Substitutions in a minibinder against an EAL domain-containing protein

The target was an EAL domain-containing protein from Arcobacteraceae, with the sequence: MNLYNEITKKVIQKSFEFFEDKNVEFSINFSISDILEKDVVDFLIQKIYEFDIGYFLTIEITESEGIDNIEEVISFIKIVKNLGVKIAIDDFGTGYSNFSYLVKLQADFIKLDGSIIQEINKTKTAKAVVEAIVFFAQKIGIKTVAEFVSSKEIFETCKELNIDYFQGYWFDEPKNVKELKLKEKE

The starting minibinder, of 68 residues, was: MPRSRRPQVLIIRDAPDGDFIVIIIYDPARGLKFDFDIPVEEFLEILKEAESPESFYESLVRAAFRLQ

Predicted structure:
Amino acid sequence: MNLYNEITKKVIQKSFEFFEDKNVEFSINFSISDILEKDVVDFLIQKIYEFDIGYFLTIEITESEGIDNIEEVISFIKIVKNLGVKIAIDDFGTGYSNFSYLVKLQADFIKLDGSIIQEINKTKTAKAVVEAIVFFAQKIGIKTVAEFVSSKEIFETCKELNIDYFQGYWFDEPKNVKELKLKEKE
Amino acid sequence: MPRSRRPQVLIIRDAPDGDFIVIIIYDPARGLKFDFDIPVEEFLEILKEAESPESFYESLVRAAFRLQ
């Protein structure tokens, strides 16, 4: 077990203590190193039961390391989803979009990285890749989240492509905040 | 050589020109990586005709290797 595994255990304990009985959804990050460590997974499962908190928890897994460990990731996802936990694939589209990985996972959310979102109106290829990501997500029942929606033009293109949720700097500025808040409720 | 892992398709946008989608077919069990350029219009036609993620993947592989 490495230092980051011990940090993950501490994050589990502190976050579950903080969010217990608040009925608020929250997320924690899990690395491939965490998934492969039996002590960390056992600790997570024990704390989910102890705090009865699984239905409020989303676990975020970064896409970039999953290729070599896909069977372990699939097994982990199955275990925690049986406890009511939701799964998000984070940082998708950071230079690579691994559709084979996406098809094999039963995630609840896919978070489209700002690097591809920022390019969606600049090149046909960025838009085409996002179109393919949304196609896959819709066919397999995954909800899409666009990160770093930094302009109205990007937001409108993402809406046209049927992205489900939006996050970004533009939403926090006093321009079209009302529209963004309505979309986040969906 | 283990064959338990399927080849994977990785899609990389070609940011400078915007005319081609880079398709990477990766076989980690063999340590093989193949890069192909697919015209963006052909990529979109394949996407439009796909009925499932699996048929889309199969069509991209066929196009990348110029198979029937």

All structures, and all judgements of whether a substitution raised, lowered or preserved binding, were computed rather than measured.

The first step, D14->P, replaced an aspartate in the binder's first strand that only grazed target T125. Its consequence was an improvement in predicted binding, and the variant became the incumbent, the design on which further substitutions were made. P14 rested against target T125 and V129, and binder Y57 gained contact with target F99. A nonpolar ring probably suited this helical surface better than a carboxylate.

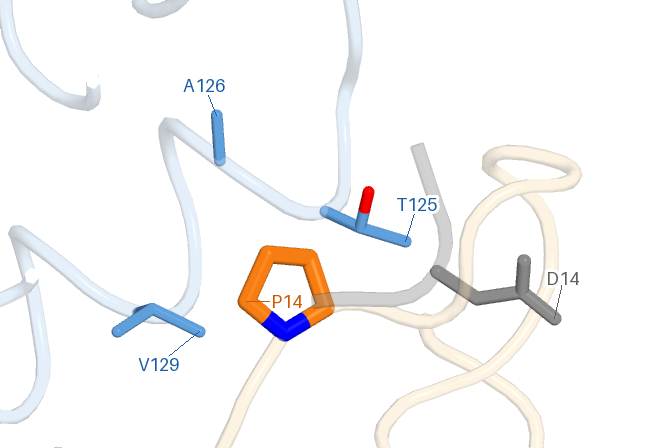
D14->P beside target T125, A126 and V129, with the old side chain in gray, the new one in orange and target residues in blue. Throughout, dashed lines are the polar contacts of just the one model drawn; the text follows the consensus of the predictions, so the two can differ.

V40->N altered a valine in the binder's first helix that lay against target K124 and T125. In summary, the prediction was a severe setback, and valine stayed. The variant could not be placed reliably on the target, so its contacts were unknown. A polar amide may have been a poor partner for the threonine methyl group and the aliphatic stem of the lysine.

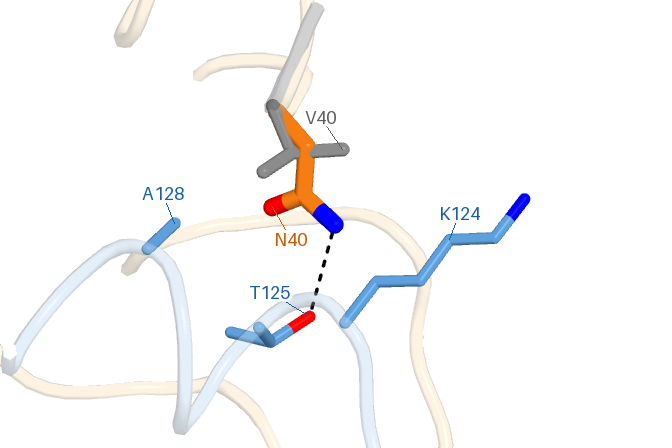
V40->N with target K124, T125 and A128.

I12->M changed a first-strand residue that touched target F99 and shared a backbone hydrogen bond with target S97. The change left predicted affinity about the same and was not retained. Methionine kept the F99 contact without the hydrogen bond, while binder P14 reached target I116 and binder I21 reached target V129. These gains and losses may have cancelled.

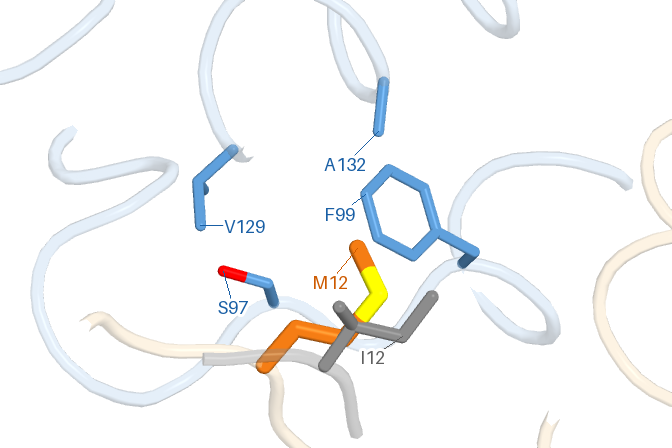
I12->M with target S97, F99, V129 and A132.

F43->Y added a hydroxyl to a first-helix ring seated on target A128 and A132. In essence, it pushed predicted binding downward, and phenylalanine was kept. Tyrosine touched both alanines and also target V129. Although further contacts formed elsewhere, binder A50 lost target F135 and binder P53 lost target K139, suggesting that accommodating the hydroxyl shifted the binder.

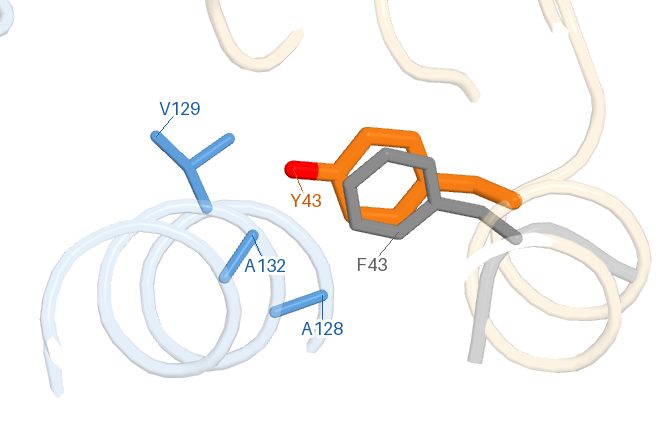
F43->Y with target A128, V129 and A132.

F20->T replaced a second-strand phenylalanine at the fringe of target T125. The predicted effect was favorable, and the substitution joined P14 in the incumbent. Threonine was equally peripheral, but neighboring binder D19 formed a salt bridge with target K124. The benefit was perhaps indirect, with a strand-favoring residue helping to position the adjacent loop.

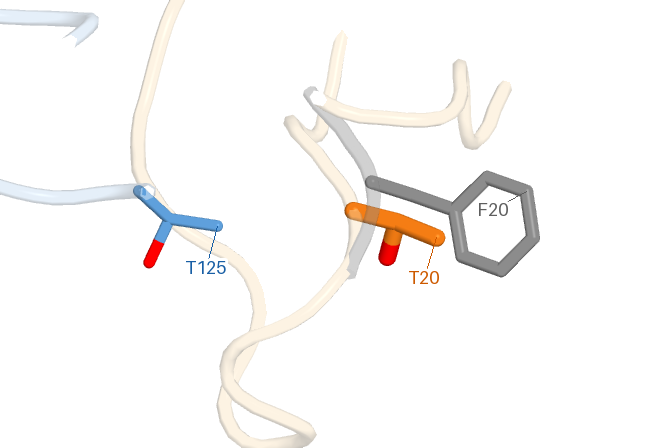
F20->T with target T125.

Y26->D changed a second-strand tyrosine that had no consistent contact with the target. Computed against the incumbent, the outcome was strongly positive, and it was carried forward. Aspartate made no lasting contact either, but the interface rearranged. Binder Q8 gained a backbone hydrogen bond to target N98 and contact with S100, and the backbone of binder L10 paired with that of target F99. Meanwhile, binder Y57 released target F99 and binder F56 left target A132. Closer pairing along the first strand may explain the gain, though the contacts did not reveal how D26 caused it.

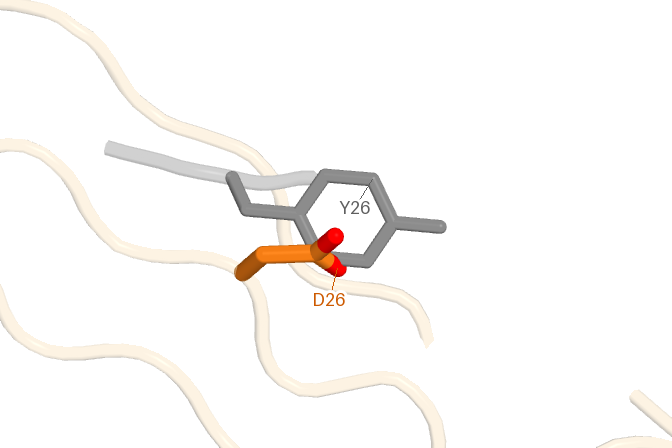
Y26->D, with no target residue near enough to be drawn.

L47->F enlarged a first-helix leucine nestled against target E131, A132 and F135. The consequence was much poorer predicted binding, and the incumbent stood. Phenylalanine met the same residues, so the contacts alone offered no explanation. Possibly the rigid ring fitted badly in a space suited to leucine.

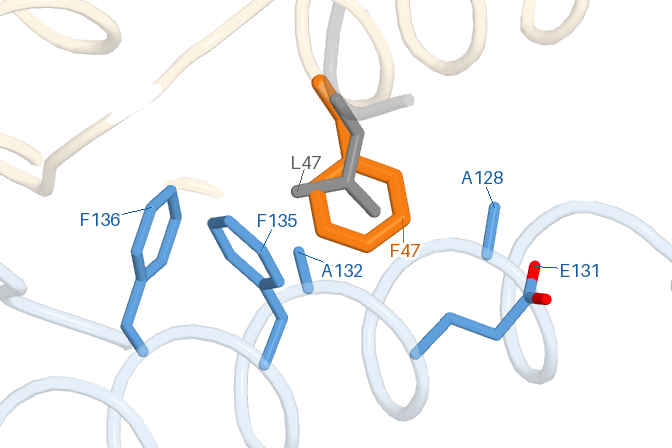
L47->F with target A128, E131, A132, F135 and F136.

V40->I returned to the binder valine lying on target K124 and T125. In sum, the prediction was a neutral change, which was not adopted. Isoleucine kept those contacts and added target A128, while binder E41 lost its salt bridge with target K124. Taken with the asparagine result, this suggested that nonpolar character mattered more here than exact size.

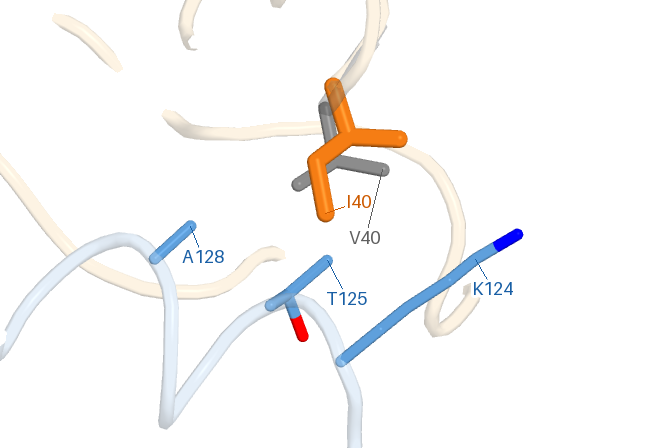
V40->I with target K124, T125 and A128.

L10->W replaced a first-strand leucine that leaned on target F99 and hydrogen bonded through its backbone to target N98 and F99. The change decreased the binder's predicted affinity and was discarded. Tryptophan preserved these interactions and also reached target S100 and F136. Its bulk may have strained the fit beside the paired backbones, outweighing the wider contact.

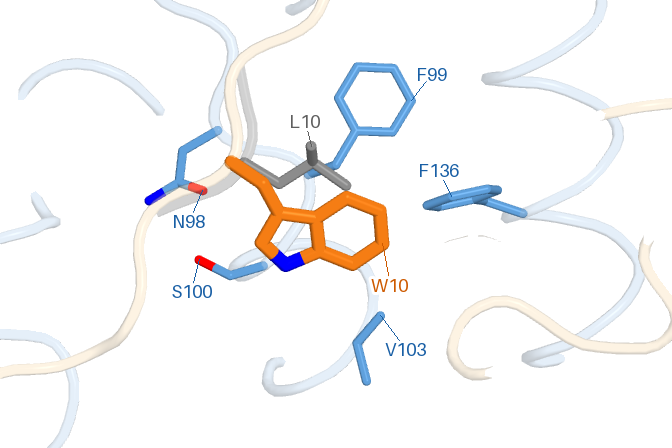
L10->W with target N98, F99, S100, V103 and F136.

P53->W altered a proline in the binder's second helix that met target F136 and K139. Essentially, it drove modelled binding down, and proline remained. Tryptophan lay against target F99, F135 and F136 but no longer K139, and binder F56 moved from target F136 to F135. The large ring probably disturbed how the helix sat on this aromatic patch.

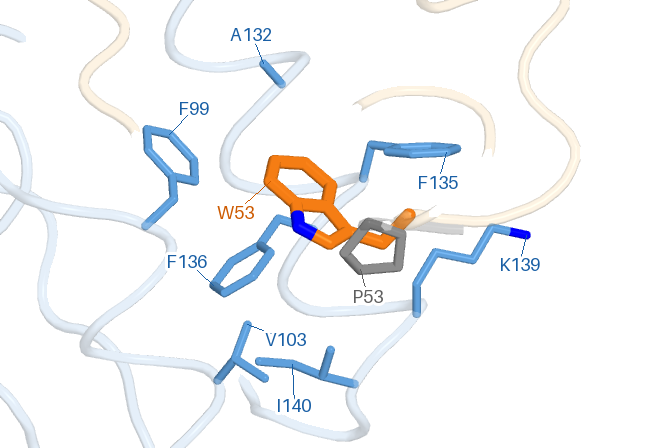
P53->W with nearby target residues, including F99, F135, F136 and K139.

V9->Q changed a first-strand valine that only brushed target N98 and S100. Its computed effect on binding was neutral, leaving the incumbent in place. Both the glutamine and binder I11 gained contact with target N98. The position was presumably exposed enough to accept a polar side chain without profiting from it.

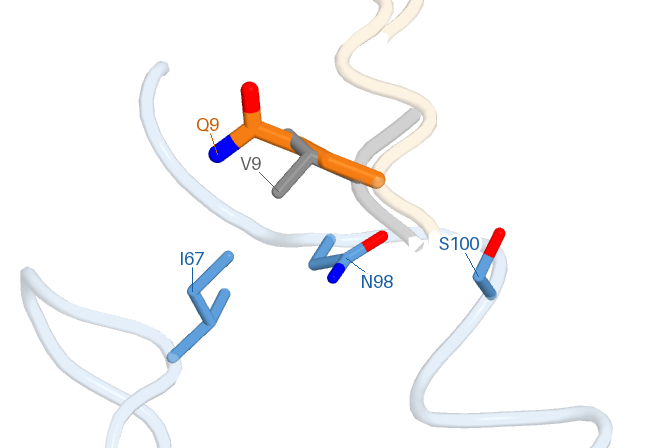
V9->Q with target I67, N98 and S100.

I11->Q replaced a first-strand isoleucine resting on target Y96. Relative to the incumbent, the computed outcome was strongly negative, and isoleucine was retained. Glutamine scarcely reached target G95 and Y96. Binder Q8 and L10 lost their backbone hydrogen bonds to target N98, and Q8 left target S100, although binder Y57 gained target F136. Hydrophobic contact with the tyrosine ring apparently helped to anchor the strand.

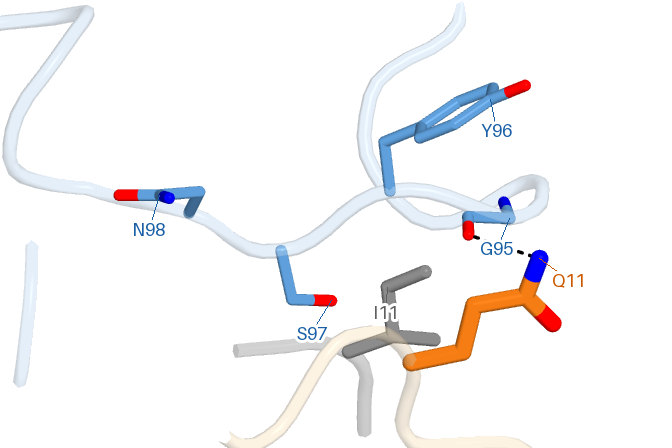
I11->Q with target G95, Y96, S97 and N98.

Q8->S shortened a binder loop residue that touched and hydrogen bonded to target S100, with its backbone bonded to target N98. As for the consequences, predicted binding held, and the incumbent was unchanged. Serine kept only the backbone bond, implying that the interactions with S100 contributed little.

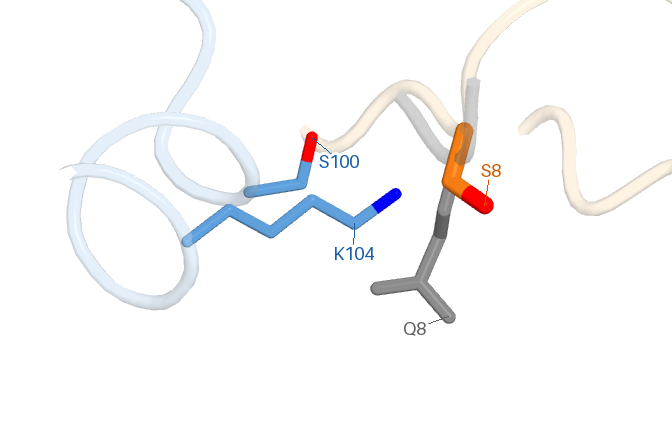
Q8->S with target S100 and K104.

P7->H changed a binder loop proline in marginal contact with target I67 and I70. The prediction amounted to a neutral change, and it was not kept. Histidine lay against target I70 and E71 and hydrogen bonded to target K104. Such contacts at the rim may have done little more than replace interactions with water.

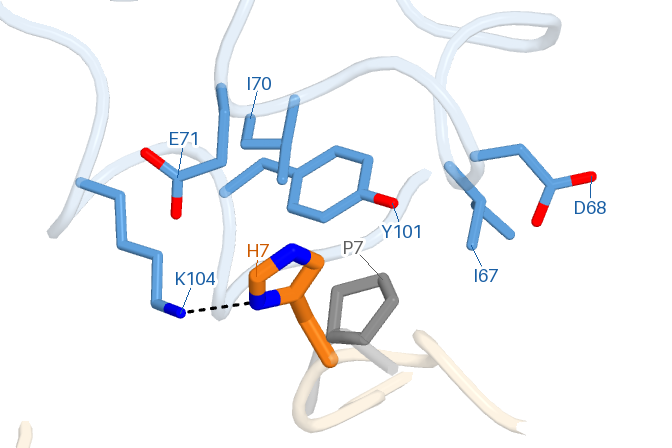
P7->H with nearby target residues, including I67, I70, E71 and K104.

L10->H revisited the binder leucine that sat on target F99 and made backbone bonds to N98 and F99. This change sharply decreased predicted affinity and was rejected. Histidine only skimmed target Y96, S97 and N98, without those bonds. Binder Q8 and I12 lost contact with target S100 and F99, respectively, and binder R13 lost its hydrogen bond to the backbone of target G95. A polar ring here seemed to loosen the whole strand.

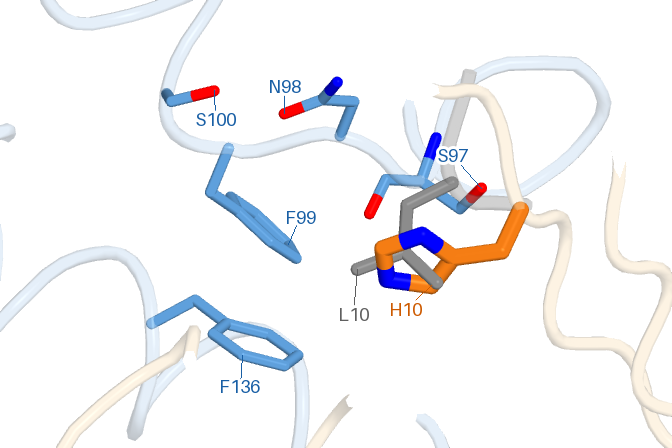
L10->H with target S97, N98, F99, S100 and F136.

L10->R put a charged residue in place of the same leucine beside target N98 and F99. In short, it pushed predicted binding far downward, and leucine stayed. No dependable model of the complex emerged. The cost of burying a charge near F99 was a plausible cause, and all three replacements pointed to a preference for a moderately sized, nonpolar side chain.

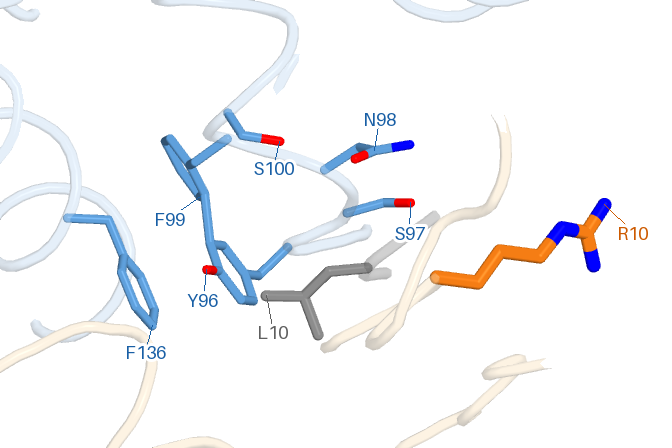
L10->R with target Y96, S97, N98, F99, S100 and F136.

R6->K exchanged basic residues at a binder loop position with no persistent target contact. The predicted effect was neutral, and arginine was left in place. Lysine likewise found no stable partner, as might be expected of a conservative substitution outside the interface.

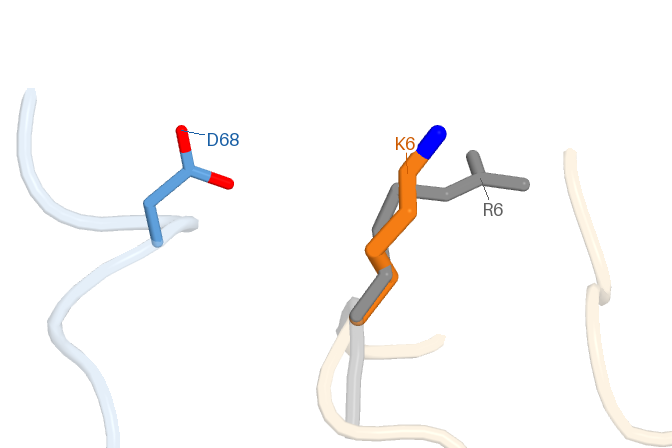
R6->K with target D68.

The best design overall carried D14->P + F20->T + Y26->D and was predicted to bind far better than the start, with a confidently modelled interface. Its sequence was: MPRSRRPQVLIIRPAPDGDTIVIIIDDPARGLKFDFDIPVEEFLEILKEAESPESFYESLVRAAFRLQ

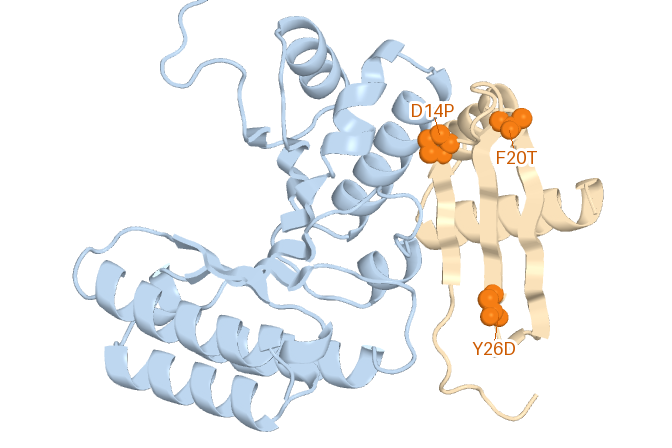
The final complex, with the target in pale blue, the binder in pale orange and side chains that differ from the start as orange spheres.

The predictions favored a binder whose first strand ran along the target loop from G95 to F99, held by backbone hydrogen bonds from binder positions 8 and 10. This strand did best with leucine at 10 against target F99, hydrophobic isoleucine at 11 against target Y96, and proline rather than aspartate at 14 against target T125, A126 and V129. Either isoleucine or methionine served at 12. In the second strand, threonine at 20 and especially aspartate at 26 were preferred to the original aromatic residues, apparently for indirect reasons.

Against the helical target surface from K124 to K139, the predictions favored closely fitted nonpolar binder residues: valine or isoleucine at 40, phenylalanine at 43, leucine at 47 and proline at 53. They argued against polar side chains at 10, 11 and 40, a hydroxyl at 43, and larger aromatic rings at 10, 47 and 53, even where these added contacts. Binder positions 6 to 9 tolerated the substitutions tried, with no predicted gain.